# Substitutions in a minibinder against a DUF1330 domain-containing protein

The target is a DUF1330 domain-containing protein.

Target sequence: MSAYLIADVSVTKPAQYEDYKRLSTLAMRAYDAKVLVRGGESRHLEGREPGRTVIMEFPSVDKAQAFYDSYQYRRARNAREGAAIMNMFIVQGM

Starting binder sequence: SLKKRKAEVRAAFNILRSQVRRAGYSKSVAKAALASADKYDKLAMNAKSEAEVDSYYDQFVGDMSKVFVGVKYYLGLYSDFFNN

Folding the sequences together gives this model.
Amino acid sequence: MSAYLIADVSVTKPAQYEDYKRLSTLAMRAYDAKVLVRGGESRHLEGREPGRTVIMEFPSVDKAQAFYDSYQYRRARNAREGAAIMNMFIVQGM
Amino acid sequence: SLKKRKAEVRAAFNILRSQVRRAGYSKSVAKAALASADKYDKLAMNAKSEAEVDSYYDQFVGDMSKVFVGVKYYLGLYSDFFNN
Repeated sequence: MSAYLIADVSVTKPAQYEDYKRLSTLAMRAYDAKVLVRGGESRHLEGREPGRTVIMEFPSVDKAQAFYDSYQYRRARNAREGAAIMNMFIVQGM
Repeated sequence: SLKKRKAEVRAAFNILRSQVRRAGYSKSVAKAALASADKYDKLAMNAKSEAEVDSYYDQFVGDMSKVFVGVKYYLGLYSDFFNN
């Protein structure tokens, strides 16, 4: 059963955020993340307006957690410090 | 600690080398990627601080982005998600 890492991102410094995209892409490949959504167009229906949405599928919650805690992704997180506001979480799929 | 950081980076390079071997890149791209990983892995193992270890890893990622256009191109053929 799959798990999903979901982020709602507000990019505040686009040039710096490009470094994050490069570093995070390498981490995603290293951890076999399947990227389902990465900044696709959205339609706001109710509640807080969404920012840039990212959805990644992993084989399990533990695998998604390992990706988040990985050295590769920690370098990406360091690169985006101050350049984006993130709401990021992992959820168990069916 | 420096020893712990080196262990983390060694593990990161091992994961990357495994991915390169599985990914189906062209022979020349795979060879270049593995050679770059080996170079920066050795540099990181000889580093004198955690910051220096991290710097070598970041330089490696820079090399992958700049020198190995094929890797970025291959990923772009798979999906446009890098441009978003």

All structures and binding outcomes here are computed predictions, and none is a laboratory measurement.

Mutant 1. Val9→Ala + Phe68→Tyr alters the starting design, where Val9 in helix 1 rests against target Tyr71 and Phe68 in helix 3 has no lasting target contact. The pair comes out far ahead in the prediction and becomes the working design. Ala9 still meets target Tyr71, while Tyr68 stays off the interface. A smaller side chain may let the target's ring settle closer, though either substitution could be responsible.

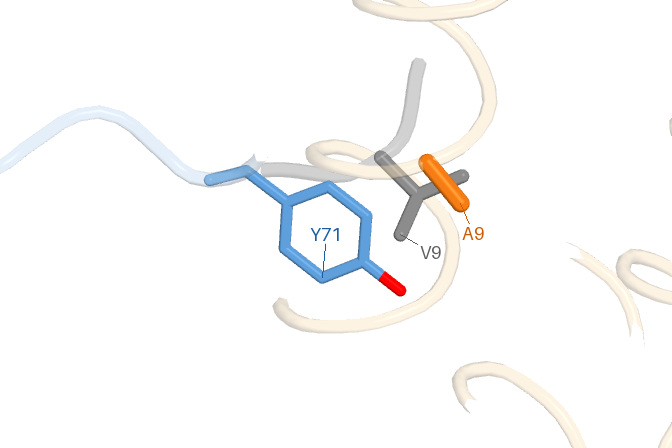
Val9→Ala beside target Tyr71, with the old side chain gray, the new one orange and target residues blue. Only one of the repeated predictions is pictured each time, with dashes for its possible hydrogen bonds; the description keeps to bonds found in a majority of the models.

Mutant 2. Glu8→Gln + Gln19→Glu moves a negative charge along helix 1. Glu8 touches target Tyr71 and forms a salt bridge with target Arg74, while Gln19 hydrogen-bonds to the backbone of target Arg29. The calculation disfavors the mutant, and it is dropped. Gln8 keeps only the ring contact, and Glu19 swaps its hydrogen bond for a salt bridge to the same arginine. The new ion pair apparently does not repay what is lost.

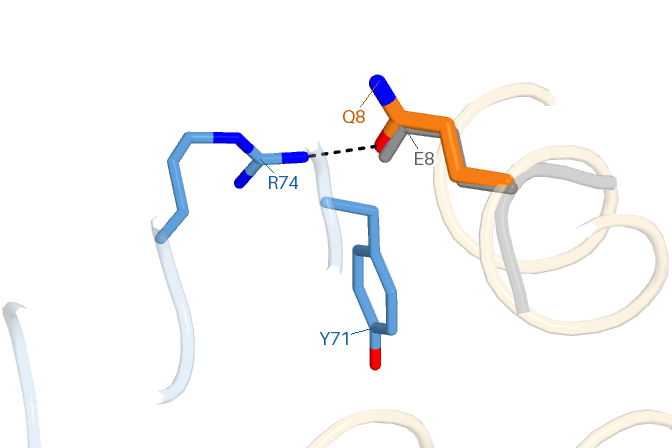
Glu8→Gln with target Tyr71 and Arg74.

Mutant 3. Asp58→Leu + Tyr74→Asp replaces a helix 3 partner of target Arg75 and a loop residue that grazes target Arg29. The predicted loss is large, so neither is kept. The binder can no longer be placed reliably on the target, plausibly because leucine cannot make the aspartate's salt bridge.

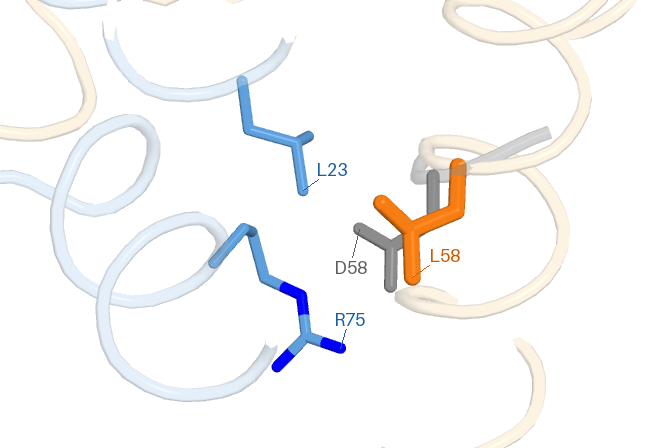
Asp58→Leu overlaid on the working design's pose, with target Leu23 and Arg75.

Mutant 4. Ser65→Ala + Phe82→Ser trims two side chains: Ser65 in helix 3 lies against target Arg22, and Phe82 in the tail against target Lys21 and Arg38. The prediction hardly moves, and the working design stands. Ala65 only brushes its partner and Ser82 has no steady contact, suggesting that these interactions contribute little.

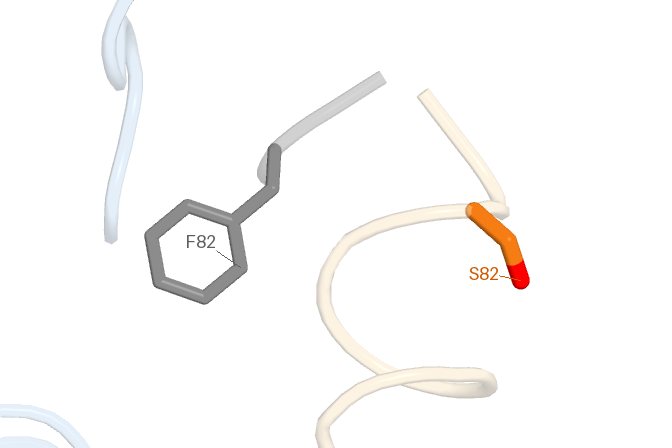
Phe82→Ser, with the earlier binder overlaid on the new pose and no target residue near enough to draw.

Mutant 5. Ala12→Ser + Asp54→Leu changes helices 1 and 3. Ala12 sits against target Gln72, while Asp54 hydrogen-bonds to target Tyr71 and pairs with target Arg75. The mutant is predicted to destabilize the complex greatly and is discarded. No dependable binding mode emerges. Leucine can make neither polar interaction, which is the likely cause, although the serine may contribute.

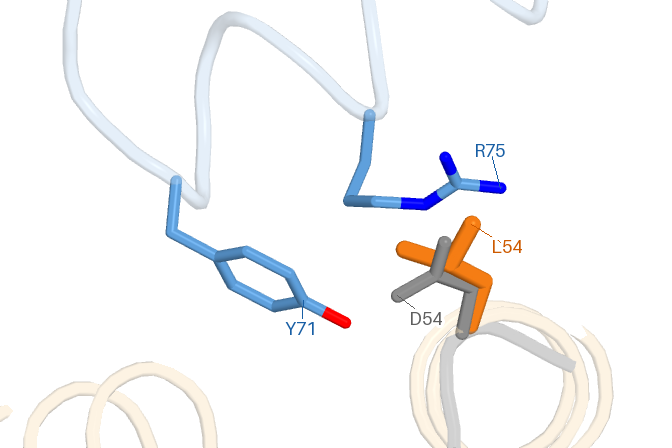
Asp54→Leu overlaid on the working design's pose, with target Tyr71 and Arg75.

Mutant 6. Leu16→Gln + Tyr74→Pro replaces a helix 1 residue with no steady target contact and the loop tyrosine that skims target Arg29. The calculation favors the pair, and both join the working design. The binder shifts: Gln16 meets target Leu26, Pro74 has no lasting contact, and binder Arg22 gains a salt bridge to target Asp32. Binder Ala12 and Tyr57 also reach target Tyr71 and Gln72, respectively. The gain may come from this reseating, which either substitution could cause.

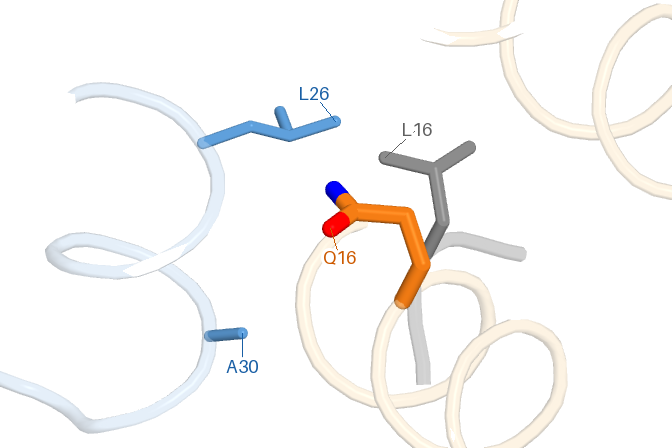
Leu16→Gln with target Leu26 and Ala30.

Mutant 7. Gln16→Met + Tyr78→Glu changes the new neighbor of target Leu26 and a tail residue resting on target Val35. The result is a predicted tie, and neither is adopted. Met16 touches target Leu26 and Ala30, while Glu78 merely grazes target Arg29. Position 16 seems not to need an amide.

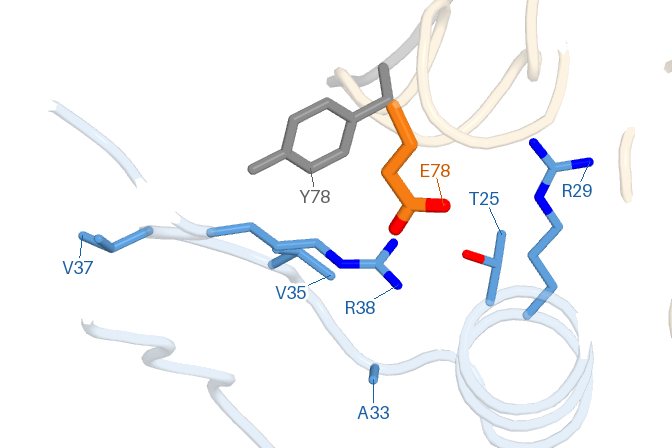
Tyr78→Glu with target residues including Arg29, Val35 and Arg38.

Mutant 8. Val67→Ile + Tyr78→Glu enlarges a helix 3 residue outside the interface and again removes the ring from target Val35. The calculation shows no preference, so the working design stays. Neither new residue holds a target contact, which suggests that the ring's packing is dispensable.

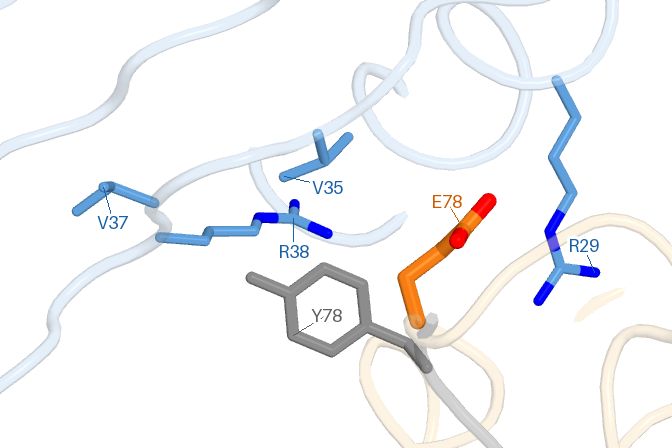
Tyr78→Glu with target Arg29, Val35, Val37 and Arg38.

Mutant 9. Arg5→Gln + Val53→Leu alters two neighbors of target Tyr71. Arg5 in helix 1 leans on the ring, near the like charge of target Arg74, and Val53 in helix 3 just reaches it. The mutant comes out behind in the prediction and is set aside. Both new residues only skim the ring, binder Ala12 and Asp54 stop packing against it, and binder Ser65 leaves target Arg22. The bulkier leucine may disturb the fit, but its effect is not isolated.

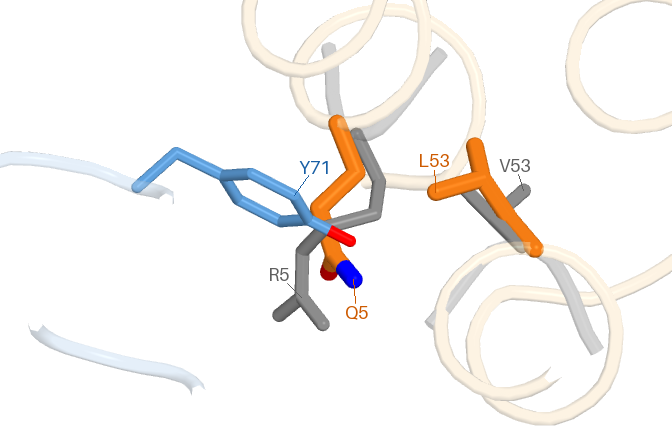
Arg5→Gln + Val53→Leu around target Tyr71.

Mutant 10. Gln16→Glu + Phe81→Ile changes residues that touch target Leu26 and, from the tail, target Thr25. Predicted binding is about the same, and neither is carried forward. Both contacts survive, Glu16 adds a salt bridge to target Arg29, and Ile81 adds a backbone hydrogen bond to target Arg38. Losses elsewhere, including the bridge from binder Arg22 to target Asp32, may offset these additions.

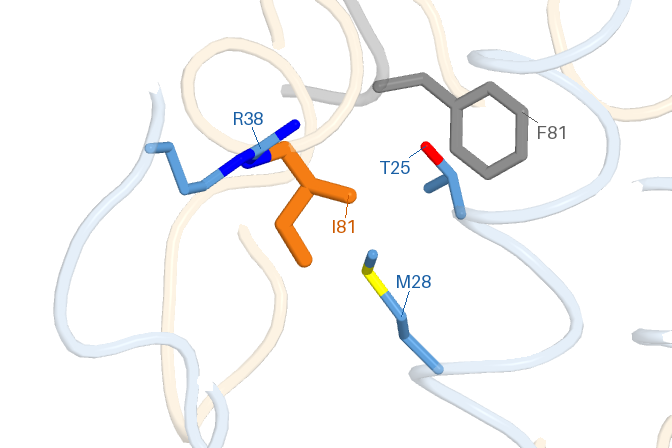
Phe81→Ile with target Thr25, Met28 and Arg38, the earlier binder overlaid on the new pose.

Mutant 11. Ile15→Phe + Asp58→Glu enlarges the helix 1 contact with target Ala30 and lengthens the acid paired with target Arg75. The calculation strongly disfavors the combination, and it is dropped. No reliable placement remains to inspect. The ring may be too bulky, or the salt bridge may depend on aspartate's shorter reach.

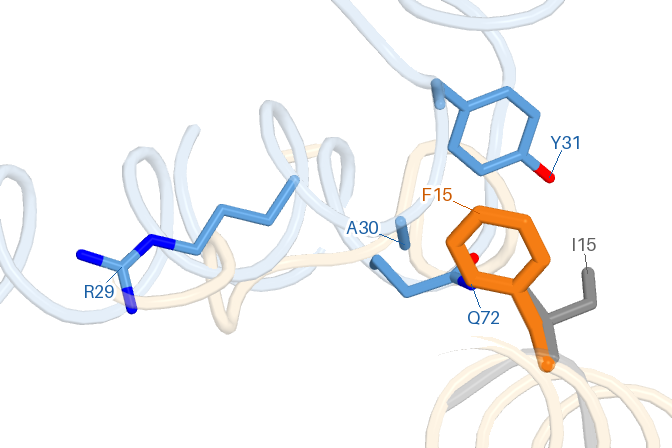
Ile15→Phe overlaid on the working design's pose, with target Arg29, Ala30, Tyr31 and Gln72.

Mutant 12. Tyr78→Glu + Asn84→Gln varies the tail, where Tyr78 lies on target Val35, and Asn84 touches target Arg38 and makes a backbone hydrogen bond to target Arg52. With no predicted gain or loss, the working design is retained. Glu78 makes only glancing contacts, and the backbone bond at position 84 moves to target Lys21. The tail seems able to adopt several comparable arrangements.

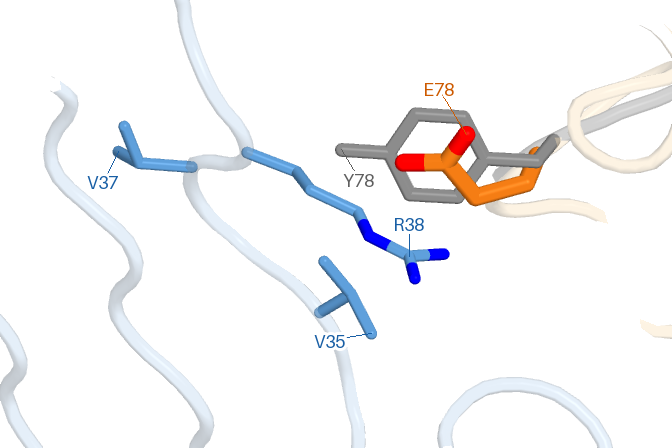
Tyr78→Glu with target Val35, Val37 and Arg38.

Mutant 13. Glu8→Gln + Tyr78→Glu removes the acid paired with target Arg74 and the ring on target Val35. The mutant draws level in the prediction and is not kept. Gln8 still touches target Tyr71, Glu78 has no steady partner, and binder Arg5 no longer sits near target Arg74. Reduced repulsion may balance the lost bridge. The result also hints that Gln19→Glu contributed to the loss in mutant 2, though the background differs.

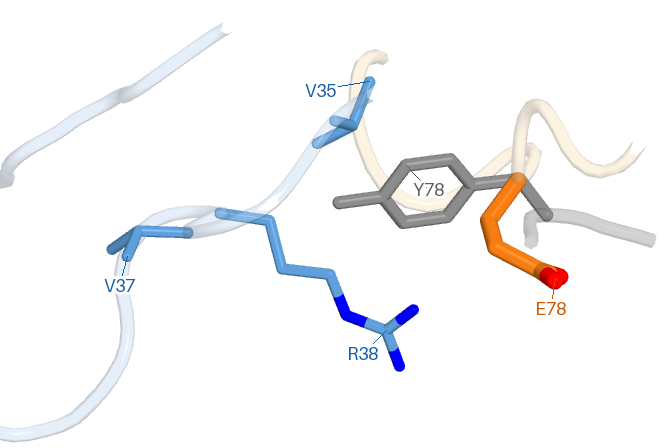
Tyr78→Glu near target Val35, Val37 and Arg38.

Mutant 14. Arg22→Tyr + Asp58→Gln neutralizes the binder's salt-bridge partners for target Asp32 and Arg75. A large predicted loss rules it out. The binder's position becomes uncertain, plausibly because both ion pairs are gone. Three different replacements of Asp58 have now accompanied large losses, implicating that residue even though it never changes alone.

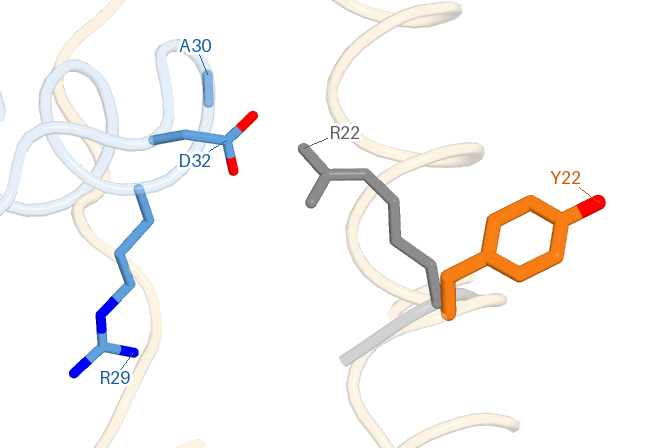
Binder Arg22→Tyr overlaid on the working design's pose, with target Arg29, Ala30 and Asp32.

Mutant 15. Ser65→Ala + Tyr78→Ser shrinks the side chains lying against target Arg22 and Val35. The modelled complex is about as stable as before, so the working design holds. Only faint contacts remain at both positions, again suggesting that they are peripheral.

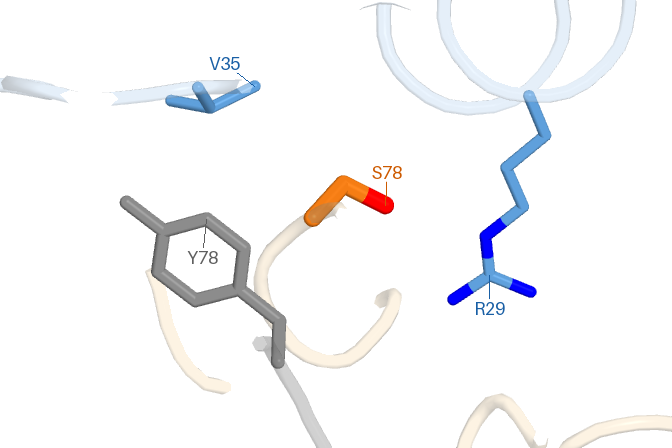
Tyr78→Ser with target Arg29 and Val35, the earlier binder overlaid on the new pose.

Mutant 16. Glu8→Lys + Asn84→Ser reverses the charge facing target Arg74 and shortens the terminal residue that meets target Arg38 and Arg52. It falls far behind in the prediction and is discarded. No trustworthy bound arrangement is found. Since glutamine can be tolerated at position 8, repulsion between lysine and the nearby arginines is a likelier cause than the missing bridge alone.

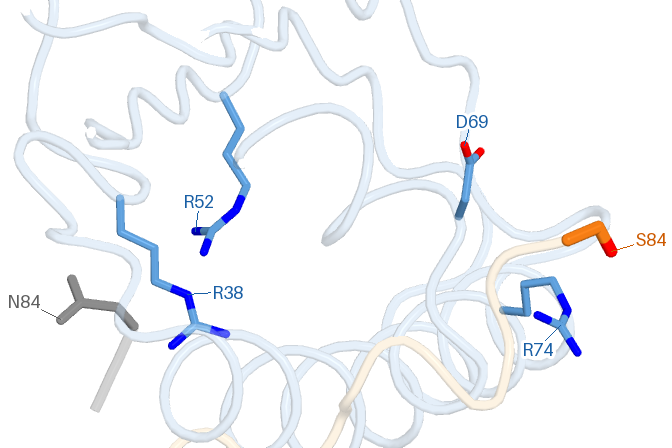
Asn84→Ser overlaid on the working design's pose, with target Arg38, Arg52, Asp69 and Arg74.

Mutant 17. Arg5→Gly + Lys27→Glu removes the arginine that rests on target Tyr71 near target Arg74, and reverses a helix 2 charge with no steady target contact. The pair is predicted to stabilize the complex and enters the working design. Neither new residue engages the target. In the tail, Tyr78 and Phe81 lose their packing, while Asp80 gains a salt bridge to target Arg29 and Phe82 a backbone hydrogen bond to target Thr25. Both substitutions reduce the binder's positive charge, which probably suits this arginine-rich surface.

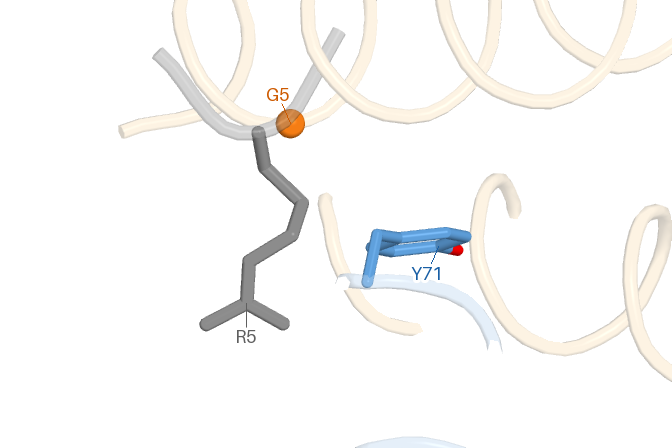
Arg5→Gly with target Tyr71.

Mutant 17 is the best design overall, far ahead of the start in the prediction. It carries Arg5→Gly + Val9→Ala + Leu16→Gln + Lys27→Glu + Phe68→Tyr + Tyr74→Pro.

Final binder sequence: SLKKGKAEARAAFNIQRSQVRRAGYSESVAKAALASADKYDKLAMNAKSEAEVDSYYDQFVGDMSKVYVGVKYPLGLYSDFFNN

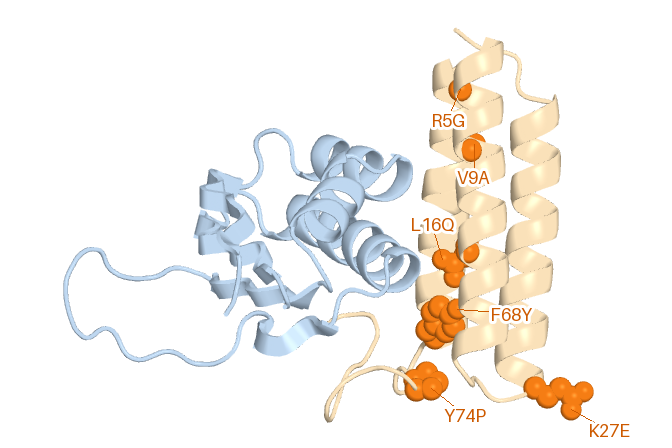
The final complex, with the target pale blue, the binder pale orange and side chains that differ from the start as orange spheres.

The predictions favor a binder that fits closely around target Tyr71 and Gln72 and offers acids to the neighboring arginines. Aspartates at binder positions 54 and 58, both paired with target Arg75, appear central, although all the evidence comes from paired substitutions. Around them, the favored design has small alanines at 9 and 12, an aromatic Tyr57, and glutamate at 8, where glutamine can also serve. Further along, binder Ile15 meets target Ala30, binder Arg22 pairs with target Asp32, and the binder's hydrophobic Phe60, Val61 and Met64 cover target Leu26. Binder position 16 accepts glutamine, methionine or glutamate, while position 65 and much of the tail tolerate change.

The calculations argue against replacing either aspartate, even with glutamate at 58, against positive charge at binder positions 5 and 8, and more tentatively against extra bulk at 15 or 53. An added salt bridge need not bring a predicted gain when existing contacts are lost along the way.